# A nanobody against bacterial methylenetetrahydrofolate reductase

The target, bacterial methylenetetrahydrofolate reductase: MENEHKEDDIKYLKQKVDSGVDFLTTQMFFDNDIHYNFLYRIREAGITVPVLPGIMPITSARQMKRSCELSGTVFPRRFQAILDRFGDSPKAMEQAGIAYATDQIIDLLANGVKNIHIYSMNRPEVAAAIMHNISEIIQC

The starting nanobody, numbered sequentially along its chain: QLQLVESGGGLVQAGGSMRLSCAASGSISGYLMGWHRQAPGKQRELVAAIQFDNTEYDDSVKGRFTISRDNTKNTVYLQMNSLKVEDTAVYYCARSGPYTNLYRYWGQGTQVTVSS

This is the structural model for those sequences.
């Protein structure tokens, strides 16, 4: 995703917002700074519509490798270390993936993001676990 | 630039089936992919969308149409069963741009005509 002309993409987004697009959703990311940098760039370009970040819980080593290749995003060192230590333990990796996604969401909420989309990927119990983890936080 | 080429359209009788293909010149993995259609005198409308394992369908086609993909061939499919005359339209394939789920790249379209 970072291999294309970023300014051309922002100009395209501006044109679509100006013609009636009321909000944007995002593809997945695993470093919240990618999202904050995107927000900064589009706000600087005068795009003010809401942006709903998409969070993907990664619960297996295979899913991580696939997501990295598909998104062009390098996973943060912190998550790569989790995979290295727990990737061969399916239950531990699932627990760690849920925890990592939970941490991303808490950081986003603390930084003023109001609405977040969680990619369920045929695993609604994973999304439910995340919602349980933040149940008190989302009431603030 | 990314190119999308639809194929598989044509004339079919009501109640019949047809499969559309959309071949991409680059990766489709991870992007939001969609089939849209435009009937004469009507606005273009989303028919079906797929991203990862998530699929969504317009209510008018649920249970009759199936979107699928083959990431190794960079191809998206639309299987259309139990076709009705109101399904007659030009069908367009689309892919999102980077990062956002806004459709940016569009094919030339393939005509589907359902006769009674």
């Amino acid at each position: 995703m970072e291999n294309e002309h970023k300014e051309d993409d922002i100009k395209y987004l501006k044109q679509k917002v100006d013609s009636g697009v009321d909000f944007l959703t995002t593809q997945m990311f695993f470093d919240n700074d990618i999202h904050y940098n995107f927000l900064y760039r589009i706000r600087e370009a005068g795009i003010t519509v809401p942006v709903l970040p998409g969070i993907m819980p990664i619960t297996s080593a295979r899913q991580m490798k696939r997501s990295c290749e598909l998104s062009g995003t390098v996973f943060p060192r912190r998550f790569q270390a989790i995979l290295d230590r727990f990737g061969d333990s399916p239950k531990a990796m699932e627990q760690a993936g849920i925890a990592y996604a939970t941490d991303q969401i808490i950081d986003l909420l603390a930084n003023g993001v109001k609405n977040i989309h969680i990619y369920s990927m045929n695993r609604p119990e994973v999304a439910a676990a995340i919602m349980h983890n933040i149940s008190e936080i989302i009431q603030c | 630039q990314l190119q999308l080429v639809e194929s598989g359209g044509g004339l079919v009788q009501a109640g019949g089936s047809m499969r559309l293909s959309c071949a991409a010149s680059g990766s489709i993995s991870g992007y939001l992919m969609g089939w849209h259609r435009q009937a004469p005198g009507k606005q273009r409308e989303l028919v079906a969308a797929i991203q990862f394992d998530n699929t969504e369908y317009d209510d008018s086609v649920k249970g009759r149409f199936t979107i699928s993909r083959d990431n190794t061939k960079n191809t998206v499919y639309l299987q259309m069963n139990s076709l009705k005359v109101e399904d007659t339209a030009v069908y367009y394939c689309a892919r999102s741009g980077p990062y956002t789920n806004l459709y940016r790249y569009w094919g030339q379209g393939t005509q589907v005509t359902v006769s009674s």

All structures and binding effects described here are computed predictions, not measurements.

## CDR2 and its neighbouring loops

Round 1 applies Gly30→Asn + Phe52→Tyr + Pro98→Gly to the nanobody. Gly30 grazes target Leu70, Phe52 rests on target Met28, Leu70 and Met121, and Pro98 meets target Glu4 and Asp9. The modelled interface improves, making this the running best. Tyr52 hydrogen-bonds to the target's Met28 backbone, Asn30 to its Ser71 and Thr73, and the Gly98 backbone to its Asp9 and Gln27. These bonds may outweigh others that CDR3 loses, though no single mutation can take the credit.

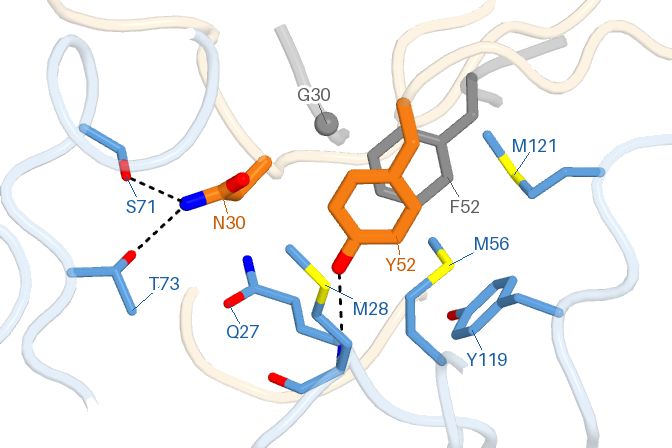
Phe52→Tyr and Gly30→Asn, with old side chains gray, new ones orange, and target residues including Met28, Ser71 and Thr73 blue. In every panel, a dashed line is a polar contact in that particular model; the text follows the consensus of the predictions, so the two can differ.

Round 2 tries Asp53→Glu + Arg95→Thr + Tyr99→Phe. Asp53 hydrogen-bonds to target Gln63, Arg95 pairs with target Glu2, and Tyr99 hydrogen-bonds to target His35. Predicted binding is essentially unchanged, and the running best stays. Those polar links vanish, but Phe99 still lies against target Thr26, Phe29, Ile34 and Phe38, suggesting that the ring matters more here than the hydroxyl.

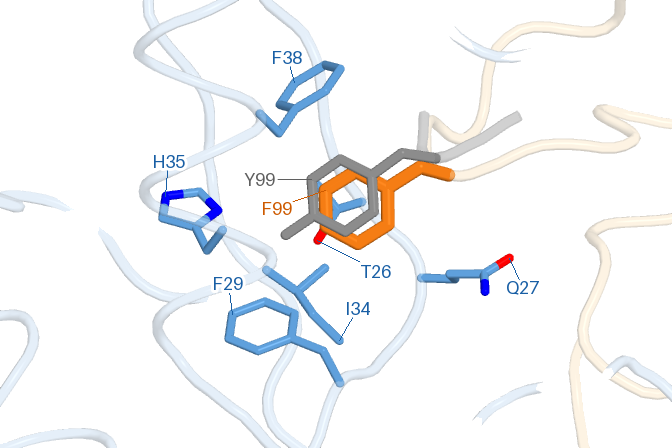
Tyr99→Phe among target Phe29, Ile34, His35 and Phe38.

Round 3 makes Tyr52→Leu + Thr100→Pro. Tyr52 nestles among target Met28, Met56, Tyr119 and Met121, while Thr100 in CDR3 touches target Leu13, Leu24 and Phe38. The pair is predicted to destabilize the complex severely. No reliable pose emerges; the lost aromatic ring or proline's backbone constraint could be responsible.

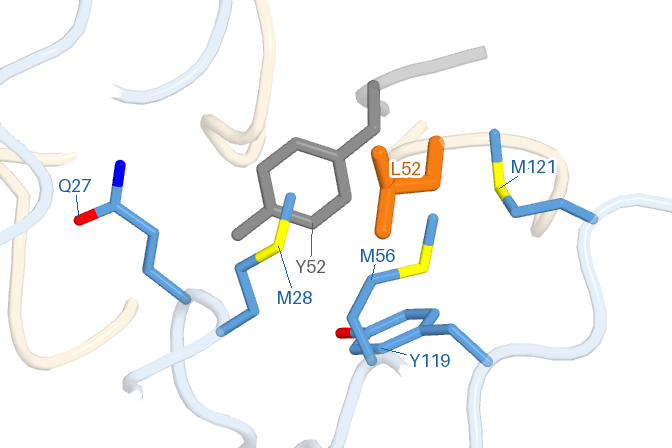
Tyr52→Leu near target Met28, Met56, Tyr119 and Met121.

Round 4, Tyr52→Phe + Gly98→Ile, changes the same tyrosine and the glycine bonded to target Asp9 and Gln27. The variant is predicted to bind much worse. Phe52 lacks the hydrogen bond to target Met28, Ile98 reaches target Phe38, and the nanobody shifts, breaking Tyr99's backbone pairing with target Gln27. Bulk at position 98 may displace CDR3.

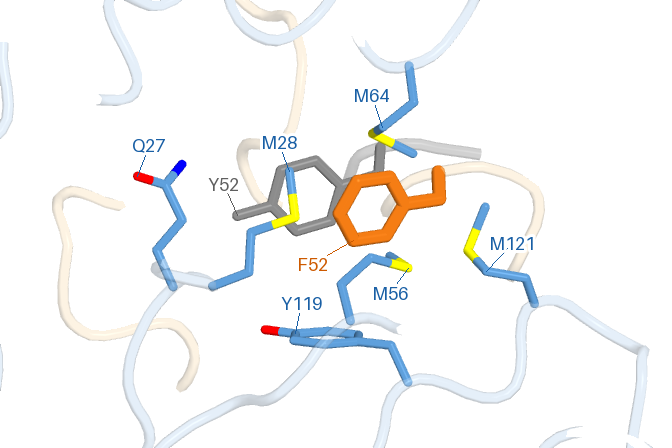
Tyr52→Phe beside target Met28, Met56, Met64 and Tyr119.

Round 5 introduces Asn30→Lys + Gln51→Thr. Asn30 in CDR1 hydrogen-bonds to target Ser71 and Thr73, and Gln51 in CDR2 to target Tyr119. The modelled interface deteriorates sharply. Lys30 trades its predecessor's bonds for a backbone link to target Leu70, and Thr51 only skims target Tyr119, probably being too short to replace glutamine.

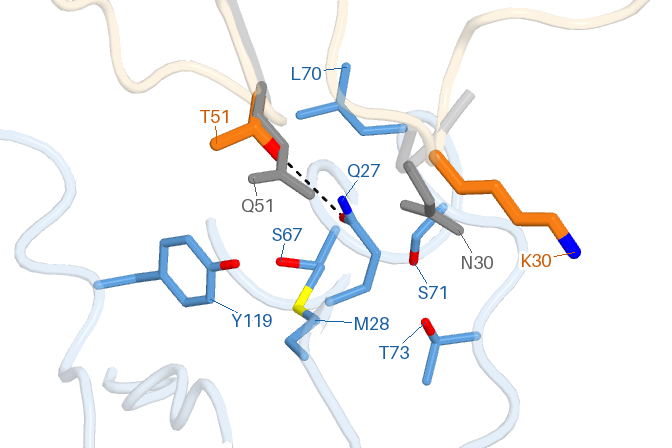
Asn30→Lys and Gln51→Thr with target Leu70, Ser71, Thr73 and Tyr119.

## The middle of CDR3 and the methionine patch

Round 6 is Thr100→Ser alone, removing a methyl group from a residue that touches target Leu13, Leu24 and Phe38. It is predicted to stabilize the complex and joins the running best. Of those partners Ser100 keeps only Phe38, while Tyr99 gains a hydrogen bond to target Thr26 and Asn30 meets target Gln27. The smaller side chain may let neighbouring residues settle more favorably.

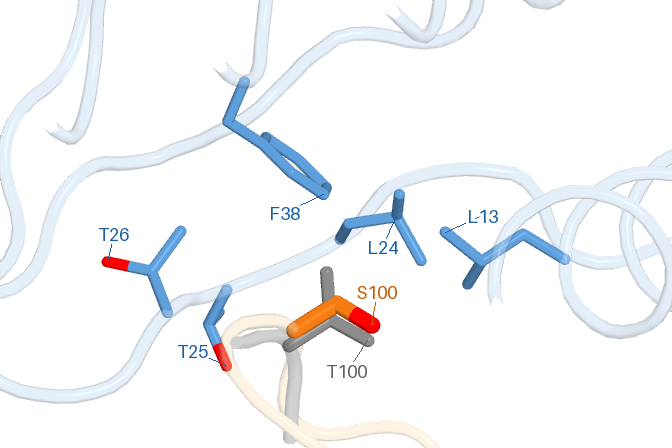
Thr100→Ser near target Leu13, Leu24, Thr26 and Phe38.

Round 7 combines Asn30→Leu + Tyr52→Met + Tyr103→Met. Asn30 lies against target Gln27 and Ser71, Tyr52 occupies the methionine patch, and the Tyr103 backbone bonds to target Tyr12. The combination is predicted to bind worse. Leu30 finds target Met28 and Cys68, and Met103 preserves the backbone bond. Met52 touches target Met28 and Met64 but gives up tyrosine's hydrogen bond and broader packing, a plausible source of the decline.

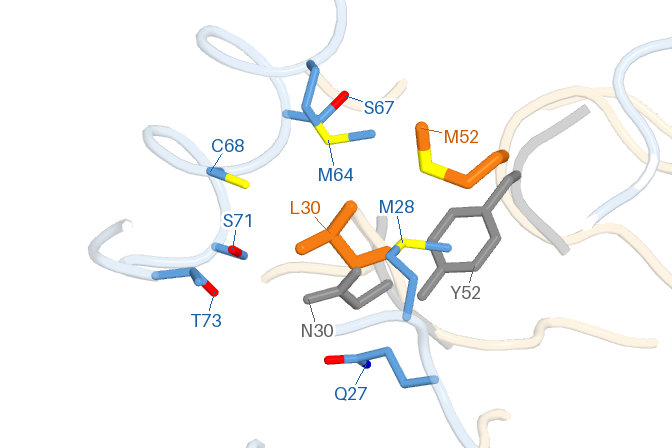
Asn30→Leu and Tyr52→Met among target Met28, Met64, Cys68 and Ser71.

Round 8 isolates Tyr52→Leu, replacing the residue that hydrogen-bonds to the target's Met28 backbone. The modelled interface deteriorates greatly. Leu52 still touches target Met28, Tyr119 and Met121 and adds Met64, but loses Met56 and the hydrogen bond. Hydrophobic character alone appears insufficient for this patch.

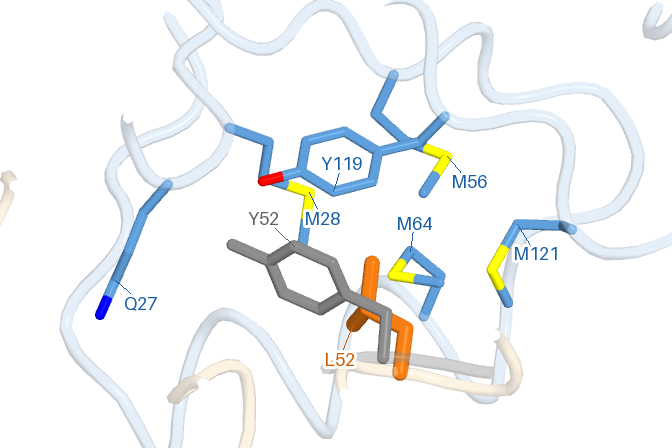
Tyr52→Leu with target Met28, Met56, Met64 and Met121.

## The surface around target Asp9, Tyr12 and Gln27

Round 9 pairs Tyr52→Lys + Gly98→Tyr, at residues bonded to target Met28 and Gln27 respectively. The variant is predicted to bind far worse. It cannot be placed with confidence; a charge among methionines and a large ring in place of glycine are both plausible liabilities.

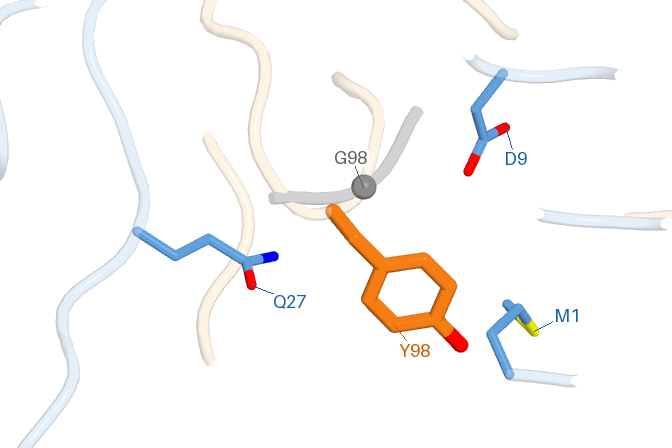
Gly98→Tyr, laid onto the earlier design's pose, near target Met1, Asp9 and Gln27.

Round 10 tests Ser29→Thr + Tyr103→Asn. Ser29 in CDR1 brushes target Leu70 and Ser71, and Tyr103 holds target Tyr12 through its backbone. The mutations are predicted to destabilize the complex strongly, leaving no dependable pose. The earlier contacts do not explain so large an effect.

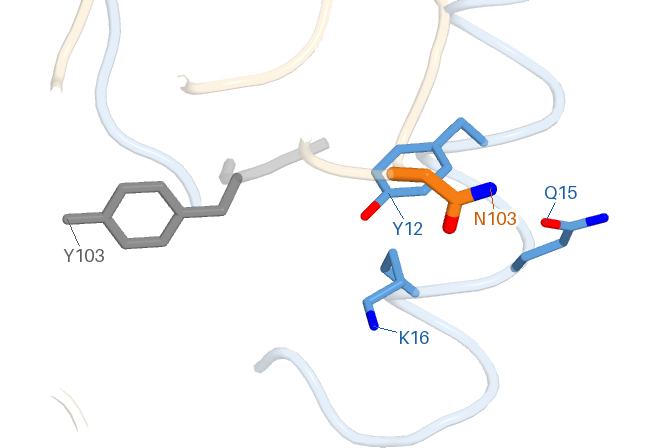
Tyr103→Asn, superimposed on the earlier pose, beside target Tyr12, Gln15 and Lys16.

Round 11 makes only Gly98→Tyr, where the glycine backbone bonds to target Gln27. This design is predicted to bind much worse. Tyr98 presses against target Thr26, Gln27 and Phe38, but the nanobody moves, and the hydrogen bonds from Gln51 to target Tyr119 and from Tyr99 to target Thr26 disappear. The ring apparently fits only by disturbing the wider interface.

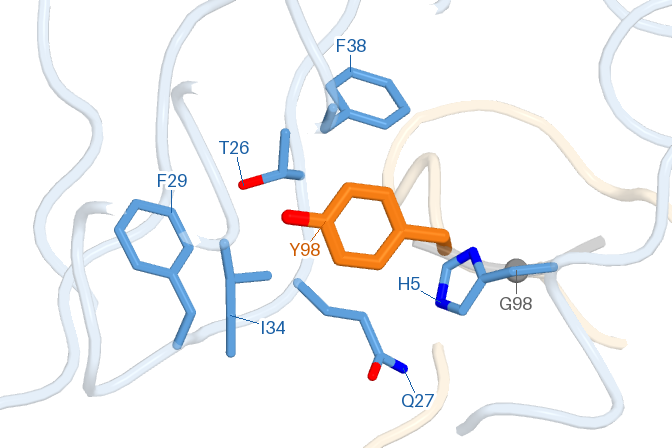
Gly98→Tyr among target Thr26, Gln27 and Phe38.

Round 12 brings Leu32→Ala + Gly98→Ile. Leu32 in CDR1 has no persistent target contact, while Gly98 has its bond to target Gln27. The modelled interface deteriorates markedly. Ala32 remains unengaged, Ile98 touches target Asp9 and Gln27, and in the altered pose Tyr99 loses target Thr26 and its backbone pairing with target Gln27. Crowding at position 98 is again the likely cause.

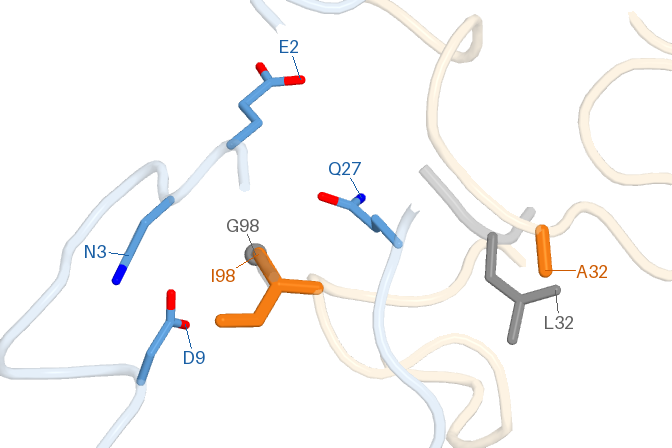
Gly98→Ile and Leu32→Ala, shown with target Glu2, Asp9 and Gln27.

Round 13 reverses a CDR3 charge with Arg104→Asp. The arginine forms a salt bridge with target Asp9 and leans on target Tyr12. The reversal is predicted to destabilize the complex severely, and no trustworthy pose remains. Attraction to target Asp9 has probably become repulsion between carboxylates.

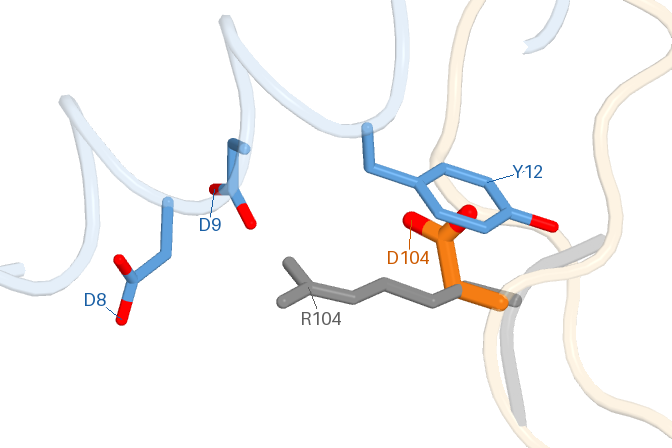
Arg104→Asp, laid onto the earlier pose, near target Asp8, Asp9 and Tyr12.

## Target Tyr119, Leu70 and the CDR3 backbone

Round 14 examines Gln51→His, at a glutamine that both touches and hydrogen-bonds to target Tyr119. The mutant is predicted to bind far worse. His51 keeps the contact but not the bond. As with threonine, the inference is that the replacement cannot position a polar group where glutamine's flexible amide sits.

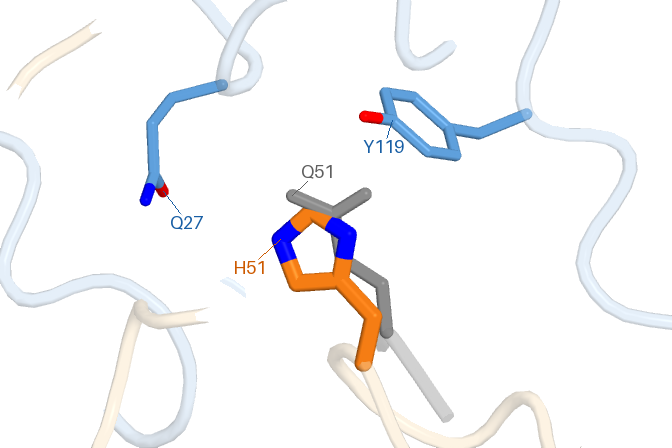
Gln51→His with target Gln27 and Tyr119.

Round 15 applies Ser29→Ile + Ser100→Pro + Tyr103→Trp. Ser29 skims target Leu70 and Ser71, Ser100 touches target Phe38, and the Tyr103 backbone bonds to target Tyr12. The modelled interface deteriorates steeply. Ile29 and Pro100 add packing and Trp103 keeps the backbone bond, but the nanobody repositions, losing the bonds from Gly98 to target Gln27 and Tyr99 to target Thr26. Proline may distort the loop, though its effect is not isolated.

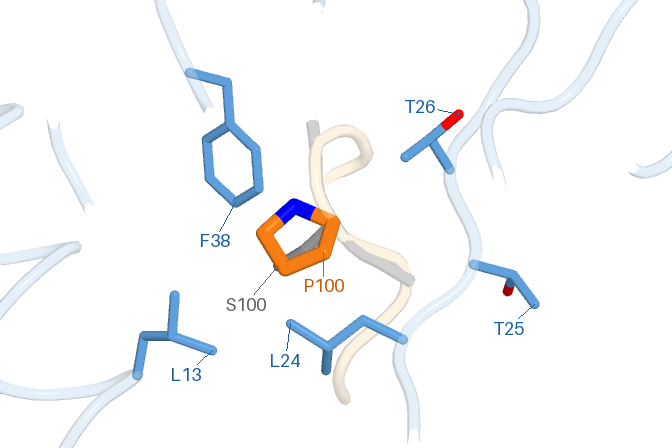
Ser100→Pro near target Leu24, Thr26 and Phe38.

Round 16 tries Ser29→Tyr + Asn54→Asp. Both old residues make only glancing contact, Ser29 with target Leu70 and Ser71, and Asn54 in CDR2 with target Tyr119 and Met121. The variant is predicted to bind better and becomes the running best. Tyr29 now lies against target Leu70 and Ser71, while Asp54 hydrogen-bonds to the target's Ser120 side chain and its Ser120 and Met121 backbone. A larger ring and a carboxylate suited to hydroxyl and amide donors may both contribute.

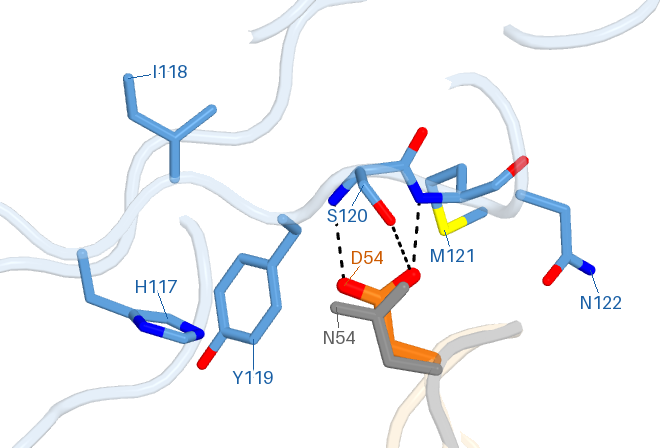
Asn54→Asp beside target Tyr119, Ser120 and Met121.

Round 17 makes Tyr29→Lys + Gln51→Phe + Asn101→Tyr. Tyr29 covers target Leu70 and Ser71, Gln51 bonds to target Tyr119, and Asn101 in CDR3 hydrogen-bonds to target Thr25, Thr26 and Tyr119. Together the mutations are predicted to destabilize the complex greatly. No pose is convincing, perhaps because bulky rings cannot reproduce the amides' hydrogen bonding.

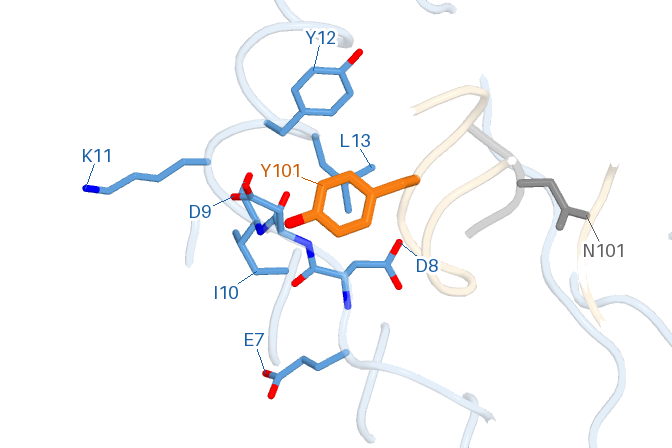
Asn101→Tyr, superimposed on the earlier pose, with target Asp9, Tyr12 and Leu13.

## The whole interface

The best design comes from round 16 and carries Ser29→Tyr + Gly30→Asn + Phe52→Tyr + Asn54→Asp + Pro98→Gly + Thr100→Ser. It is predicted to bind far better than the starting nanobody.

Its sequence: QLQLVESGGGLVQAGGSMRLSCAASGSIYNYLMGWHRQAPGKQRELVAAIQYDDTEYDDSVKGRFTISRDNTKNTVYLQMNSLKVEDTAVYYCARSGGYSNLYRYWGQGTQVTVSS

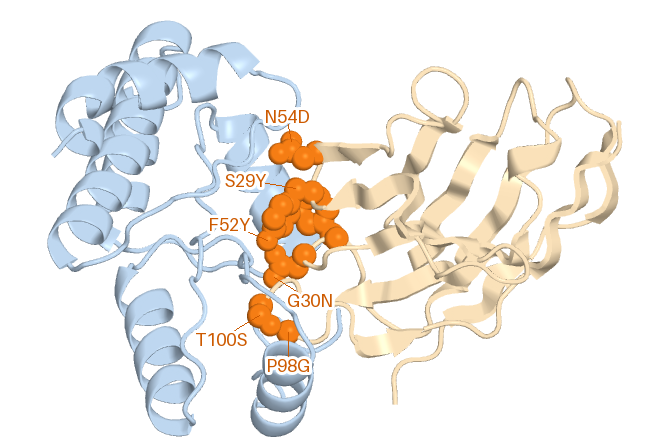
The final complex, with the target pale blue, the binder pale orange, and side chains that differ from the start as orange spheres.

The predictions favor a CDR3 that pairs its backbone with target Thr25 and Gln27. Small residues, Gly98 and Ser100, flank an aromatic ring at 99 that lies against target Phe29, Ile34 and Phe38. Asn101 supplies hydrogen bonds, the unvaried Leu102 covers target Tyr12 and Leu13, and Arg104 answers the charge of target Asp9.

In CDR2 they favor Gln51 for its bond to target Tyr119, and Tyr52 for combining methionine packing with a hydrogen bond to the target backbone. Asp54 near target Ser120, and Tyr29 and Asn30 near target Ser71, belong to favorable combinations, though their separate effects are unknown.

The clearest things to avoid are bulk at binder position 98, negative charge at 104, and loss of the hydrogen bonds at 51 and 52; proline at 100 is also suspect. In these models, extra local packing does not pay when it moves the loops off their established contacts.